Substitutions in a nanobody against a Jannaschia protein

The target was the regulator of ribonuclease activity B domain-containing protein from Jannaschia.

Target sequence: MTFDYAAQKAETERLWAEMSAAHDLPAEGRLDLHFFPDGADADATEFMGWLEDNGFEVEHYPADDDPEEGDDGRETIEAQTGVMPLSPATIHAEERRTTEAALRFGFRPDGWGFMGA

Starting nanobody, numbered sequentially along the chain: QVQLQESGGGLVQPGGSLRLSCAASGFTFSRYYMSWVRQAPGEGREWVSSISRGFGSTYYADSVKGRFTIARDNVKNTLYLLMDSLKSDDTAVYYCARSSGPPYGGEPDYWGQGTQVTVSS

Predicted structure:
Amino acid sequence: MTFDYAAQKAETERLWAEMSAAHDLPAEGRLDLHFFPDGADADATEFMGWLEDNGFEVEHYPADDDPEEGDDGRETIEAQTGVMPLSPATIHAEERRTTEAALRFGFRPDGWGFMGA
Amino acid sequence: QVQLQESGGGLVQPGGSLRLSCAASGFTFSRYYMSWVRQAPGEGREWVSSISRGFGSTYYADSVKGRFTIARDNVKNTLYLLMDSLKSDDTAVYYCARSSGPPYGGEPDYWGQGTQVTVSS
Repeated sequence: MTFDYAAQKAETERLWAEMSAAHDLPAEGRLDLHFFPDGADADATEFMGWLEDNGFEVEHYPADDDPEEGDDGRETIEAQTGVMPLSPATIHAEERRTTEAALRFGFRPDGWGFMGA
Repeated sequence: QVQLQESGGGLVQPGGSLRLSCAASGFTFSRYYMSWVRQAPGEGREWVSSISRGFGSTYYADSVKGRFTIARDNVKNTLYLLMDSLKSDDTAVYYCARSSGPPYGGEPDYWGQGTQVTVSS
């Protein structure tokens, strides 16, 4: 199944429009991108290595086989950029290149966010 | 069951200091972003400060930069807001909030009951 990058871009544009209507968004900041395994054969070590080689700071939250009731215990990889311009276009550019890598290593994207500068 | 319980609010004179605490339970605290959000009477909710889960980054609204400090203790499952140089404009109910991502793009999924801070001469 081919990943639908057009739908990802459209969702990013929609979310940006909602936030811009509600807030004064920063012109730049660090972007956080989130990923989950897409199956049992996901290669976290290789995906994290690619992210680090490509300028991201990386946090890995391994699967928790005995999670608290209030969380799902799912394996999560989080990648953070350096300070970058923030816009739908710049965010989707990062989404695209990291999603391409994630899919090669058996991970799927699970959204993005940023904190104010 | 996720619970967030704020404490440490009170009445303080301008220029004073307070430390707010938020005791968290029912989830793995270290896996979540945490934020302080405040609401003054008749106003909408205003984001105050956030702290990331693993990167250790702290973020502040311009209105509180240099005066407030957010911190977390992942051993005690407690979030803190150290408030210095308090002004009357800081009067509000302060809420602790949890999210799985940063405040822009990640909506909080759980909120505490709030603790009242009143700065009055």

All structures and binding outcomes here were computed predictions, and none was measured in an experiment.

The first variant carried P102Y in CDR3, and the modeled complex suggested looser binding than for the starting design. The proline had rested against target residues D32, G113, F114 and M115, whereas the tyrosine variant could not be placed reliably. A compact ring probably suited this surface better than a large aromatic one.

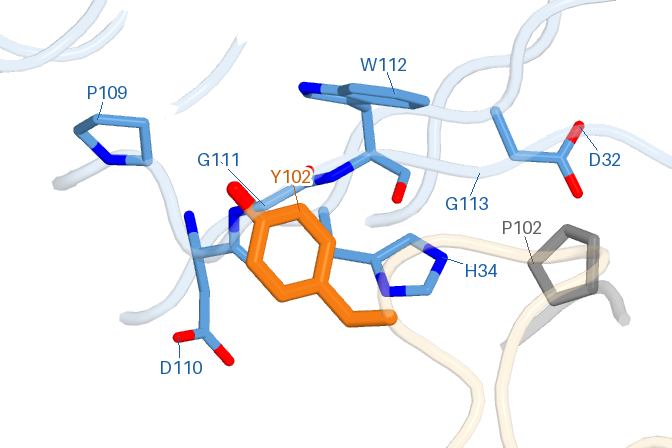
P102Y is overlaid on the earlier pose near target D32, H34 and P109 to G113, with the old side chain gray, the new one orange and target residues blue. Throughout, dashed lines are the polar contacts of just the one model drawn; a bond that most other predictions lack is treated as absent in the text.

Against the starting design, still the current lead, the CDR2 variant G54D lost on predicted affinity. The glycine backbone had hydrogen-bonded to target Y61, and with aspartate no dependable binding mode emerged. Adding a side chain may have disturbed the loop, and this one would also have brought negative charge near target E59.

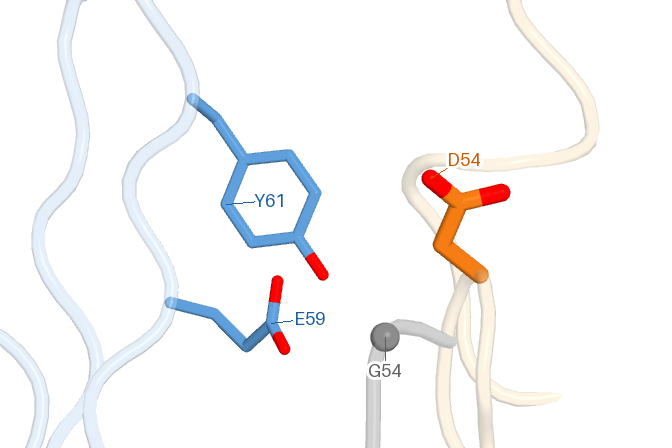
G54D is overlaid on the earlier pose beside target E59 and Y61.

There was reason to expect weaker binding from G105E in CDR3. The glycine had only grazed target L15, M19, W112 and G113, and the variant's position on the target was uncertain. This largely nonpolar patch probably offered neither room for glutamate nor a partner for its charge.

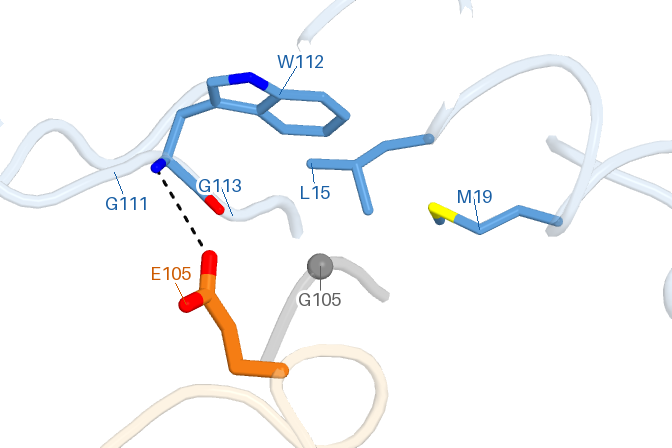
G105E is shown with target L15, M19 and G111 to G113.

Introducing P102D into the nanobody was predicted to weaken binding. No convincing arrangement replaced the proline's packing against target D32 and G113 to M115. Repulsion from D32 may have contributed, but since tyrosine also lost, the simpler inference was that proline's shape and rigidity mattered.

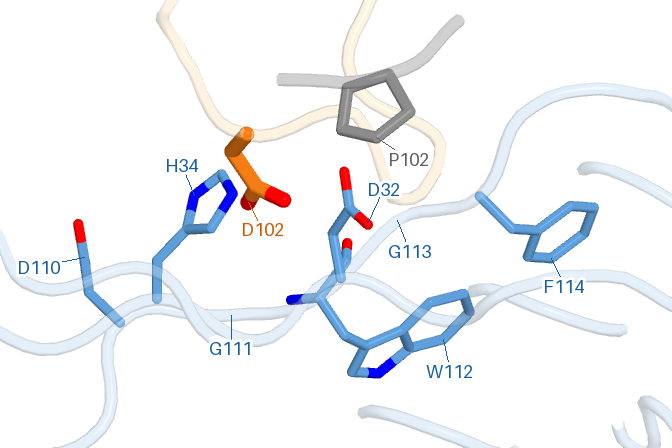
P102D is overlaid on the earlier pose near target D32, H34 and D110 to F114.

Compared with the current lead, Y33D in CDR1 was predicted to reduce affinity. The tyrosine had hydrogen-bonded to target D32 and E78 while lying against E78 and M115. The variant had no well-defined pose, plausibly because aspartate was too short for those contacts and faced two acids of like charge.

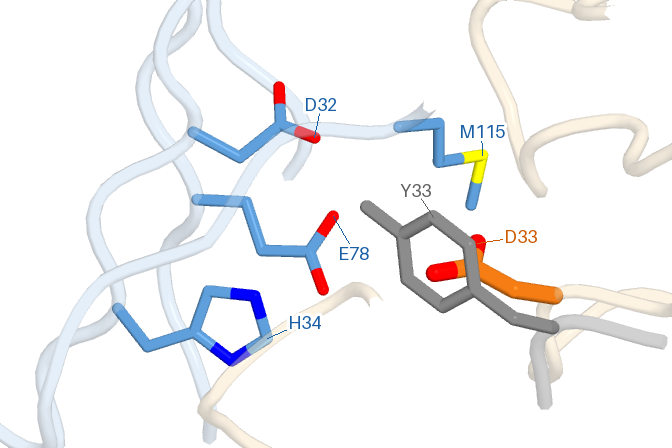
Y33D is shown with target D32, H34, E78 and M115.

With Y104D in CDR3, the modeled complex weakened. The tyrosine had nestled against target H23, L25 and F114 and formed a backbone-to-backbone hydrogen bond with F114. Aspartate could in principle make that bond, yet the variant was not placed with confidence, suggesting that the ring's packing was needed.

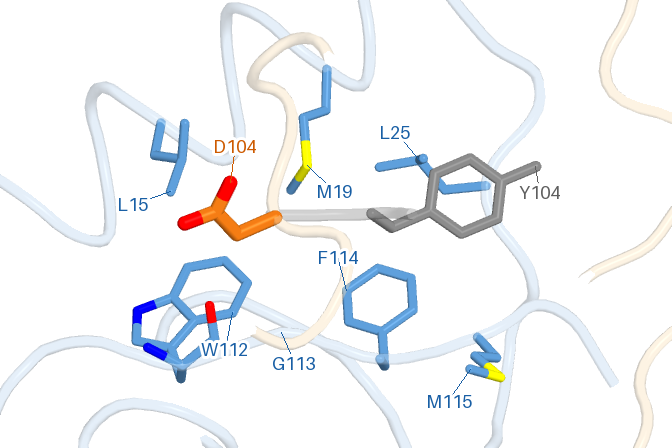
Y104D is overlaid on the earlier pose near target L15, M19, L25 and W112 to M115.

For G101F in CDR3, the modeled complex suggested much tighter binding. Glycine had merely brushed target H34, while phenylalanine packed against H34, D110, G111 and W112 in the target's strands. Elsewhere, nanobody Y59 gained contact with target G116, and nanobody R31 lost its packing against target Y61. The ring probably covered an unused surface, burying it without adding charge. This variant became the current lead.

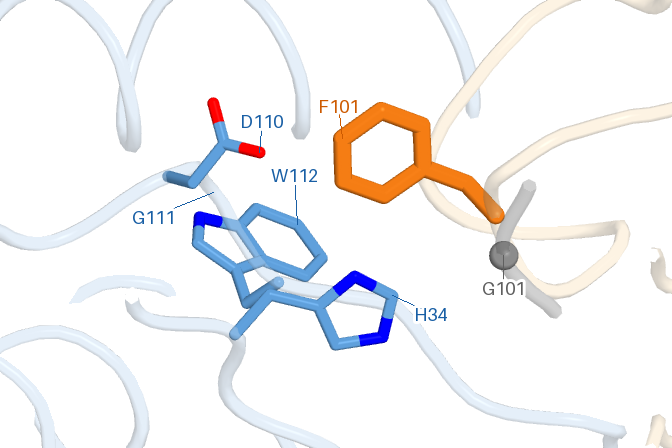
G101F is shown with target H34, D110, G111 and W112.

Against this new lead, the Y33T variant lost heavily on predicted affinity. Tyrosine had bonded to target D32 and E78 and touched M115, and threonine yielded no trustworthy pose. Keeping a hydroxyl was apparently not enough without the long ring that carried it to the two acids.

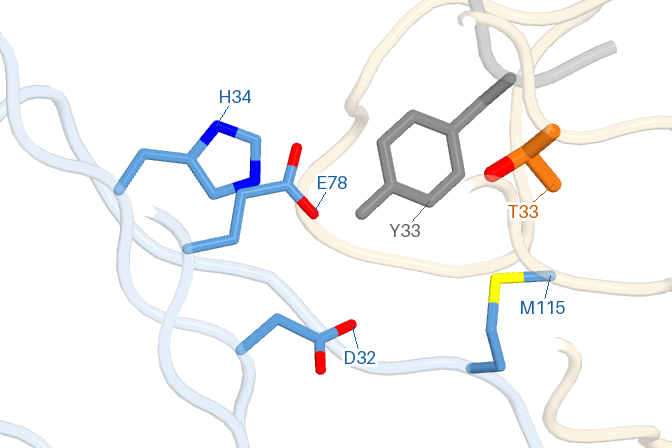
Y33T is shown with target D32, H34, E78 and M115.

Y104W was expected to make binding neither stronger nor weaker. Tryptophan kept the backbone bond to target F114 and the packing against H23, L25, F114 and M115, adding M19 and P26 but giving up G116. Either aromatic residue seemed able to cover this patch, and the current lead kept its tyrosine.

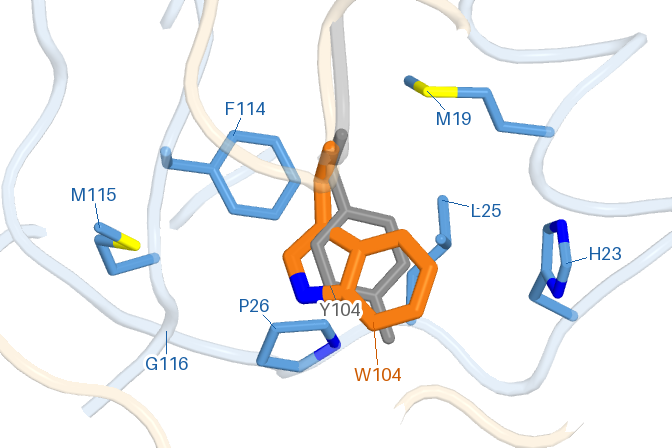
Y104W is shown with target M19, H23, L25, P26 and F114 to G116.

Once S52T was introduced into CDR2, computed binding weakened sharply. Serine and threonine both made only glancing contact with target M115. Nanobody Y33 gained packing against target H34, while nanobody Y59 lost contact with target G116. The extra methyl group may have shifted its neighbors, but these small changes did not explain so large a loss.

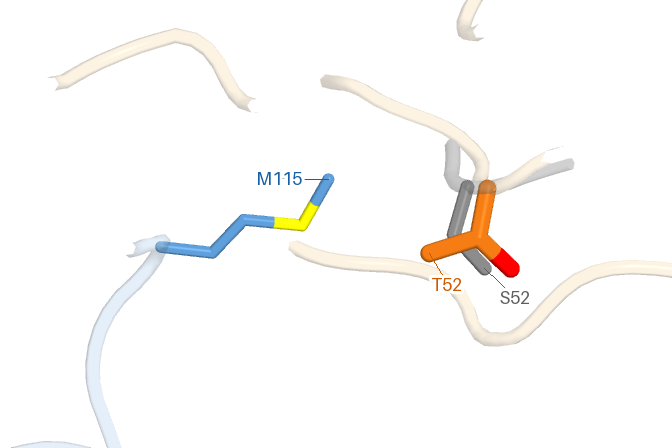
S52T is shown beside target M115.

F55Y in CDR2 was predicted to reduce affinity greatly relative to the current lead. In that lead's model, the phenylalanine only skimmed target E59, although in the starting complex it had lain against E57, V58, E59, E78 and Q80. The tyrosine variant could not be positioned reliably. Its hydroxyl may have been hard to accommodate, but the contacts left the cause open.

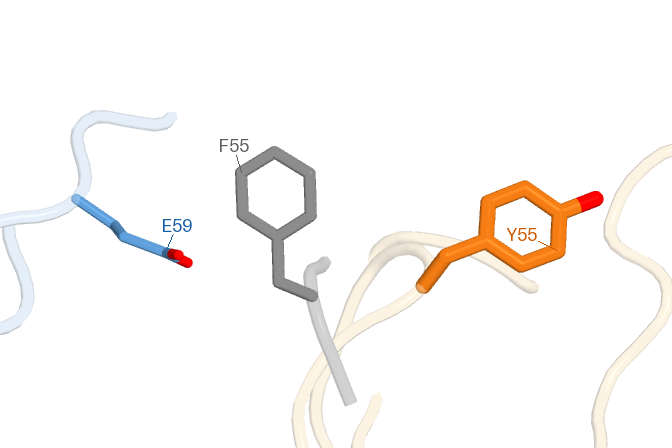
F55Y is shown beside target E59.

Owing to S57D in CDR2, the modeled complex strengthened. Serine had scarcely reached target Q80 and M115, whereas aspartate hydrogen-bonded to Q80 and packed against M115. Nanobody R31 also regained its contact with target Y61. These gains apparently outweighed the cost of placing a negative charge close to target D32. The variant, carrying both G101F and S57D, became the current lead.

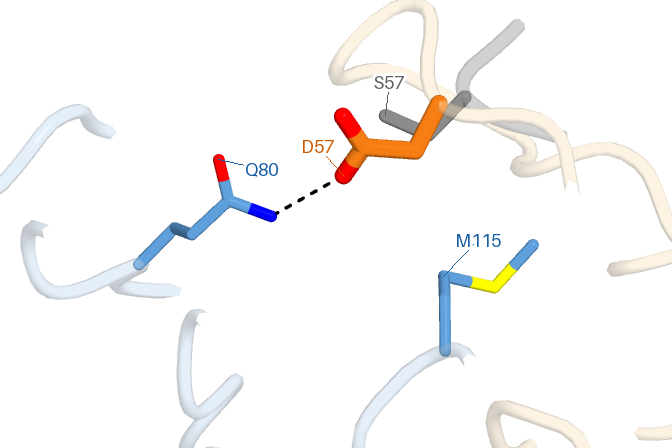
S57D is shown with target Q80 and M115.

The model of Y33W suggested far looser binding than for the new lead. Tryptophan still touched target M115 but made neither hydrogen bond to D32 or E78. Nanobody R31 also lost its bond to the backbone of target P62, and nanobody F55 its packing against target E57 and V58. New contacts from nanobody Q1 to target E69 and nanobody Y104 to target P26 did not compensate. Together with aspartate and threonine, this implied that the position needed both tyrosine's reach and its hydroxyl.

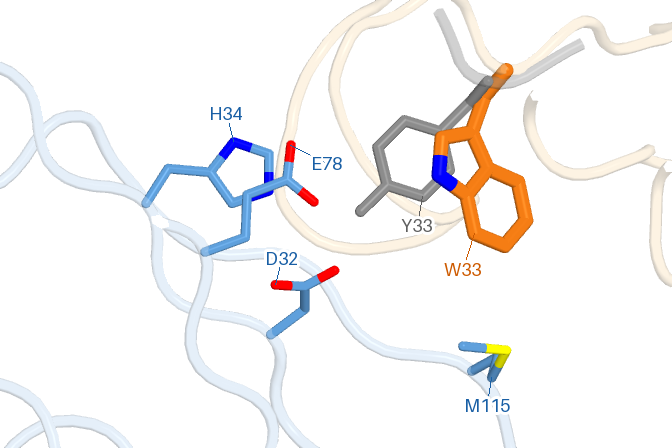
Y33W is shown with target D32, H34, E78 and M115.

The F101H variant fell behind the current lead on predicted affinity. Phenylalanine had covered target H34, D110 and G111. Histidine retained packing only against H34, while forming a hydrogen bond to the D110 backbone. That bond probably did not repay the lost packing and the cost of removing water from a more polar ring.

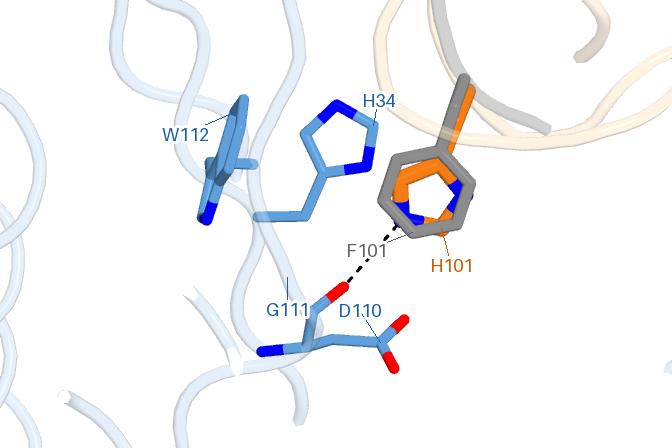
F101H is shown with target H34, D110, G111 and W112.

There was reason to expect that G54F would make binding weaker. Glycine had lightly touched target E59 and Y61 in the current lead, and phenylalanine packed against E59. Hydrogen bonds also appeared from nanobody Q1 to target E69 and from nanobody R53 to target Y61, so the contacts did not account for the loss. As aspartate had also lost here, the loop may have depended on a backbone shape that glycine adopts most easily.

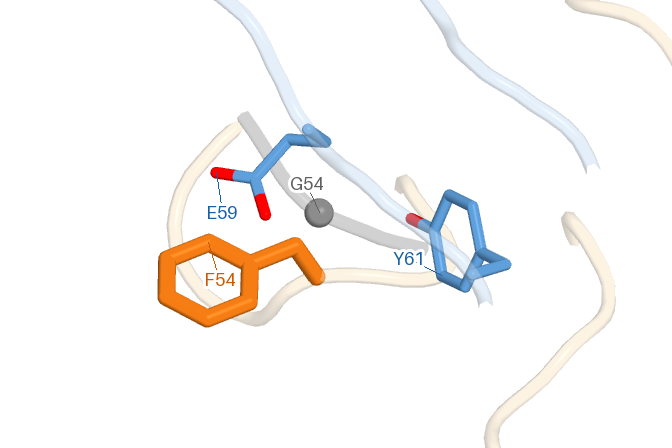
G54F is shown with target E59 and Y61.

When Y104W was introduced again, now alongside S57D, predicted binding stayed about the same. Tryptophan preserved the backbone bond to target F114 and the packing against M19, H23, L25, F114 and M115, though not G116. Nanobody P102 also lost its packing against target M115. The larger ring again offered no apparent advantage and was not carried forward.

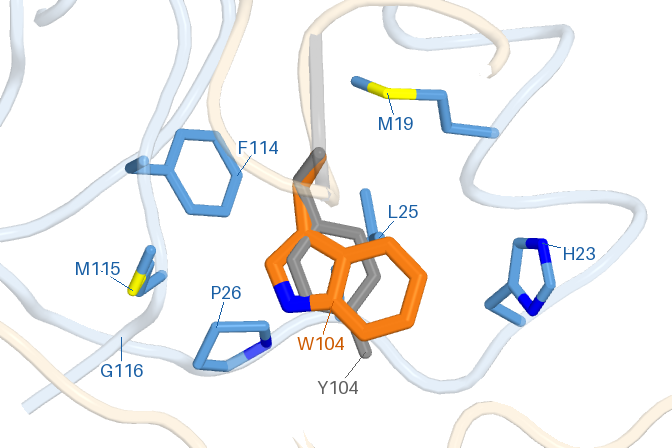
Y104W is shown among target M19, H23, L25, P26 and F114 to G116.

Compared with the current lead, G105A was predicted to reduce affinity greatly. Alanine made the same faint contacts as glycine with target L15, M19, W112 and G113, which left the loss unexplained. Taken with the glutamate result, it suggested that CDR3 needed glycine's backbone freedom or its small size here.

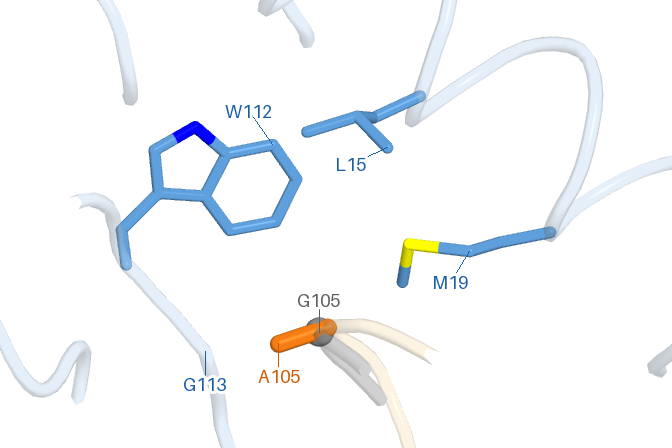
G105A is shown with target L15, M19, W112 and G113.

The best design overall combined S57D and G101F. It was predicted to bind far better than the starting nanobody, with moderate confidence in its modeled interface.

Final sequence: QVQLQESGGGLVQPGGSLRLSCAASGFTFSRYYMSWVRQAPGEGREWVSSISRGFGDTYYADSVKGRFTIARDNVKNTLYLLMDSLKSDDTAVYYCARSSFPPYGGEPDYWGQGTQVTVSS

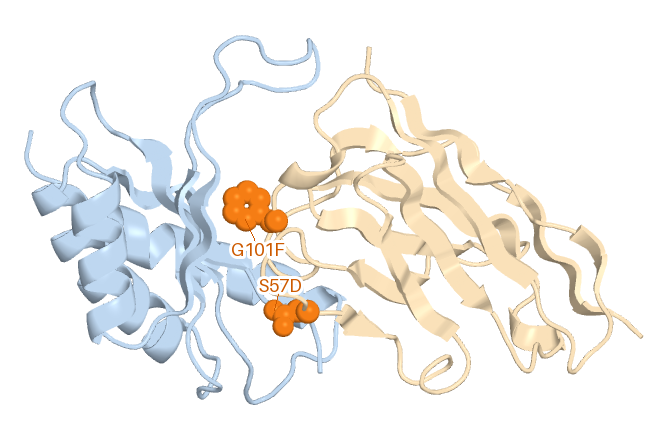
The final complex is shown with the target pale blue, the nanobody pale orange and the side chains from S57D and G101F as orange spheres.

For this target, the predictions favored a CDR3 that presented a run of rings. Phenylalanine at 101 covered target H34, D110 and G111, the compact P102 fitted against target D32 and G113 to M115, and either tyrosine or tryptophan at 104 lay on the patch around target F114 while bonding to its backbone. In the other loops, they favored tyrosine at 33 to reach target D32 and E78, phenylalanine at 55 against the target strand from E57 to E59, and aspartate at 57 to bond with target Q80. Nanobody R53 formed a salt bridge with target E78, and nanobody G26, T28, Y32 and R98 bonded to the target loop at G70 and D71, although no substitution tested these positions.

The predictions argued against replacing nanobody G54, G105, P102 or Y33, against a more polar ring at 101, and against even the small additions of S52T and F55Y. On this acid-rich surface, they disfavored new negative charge at every position tried except 57, where it found a hydrogen-bond partner.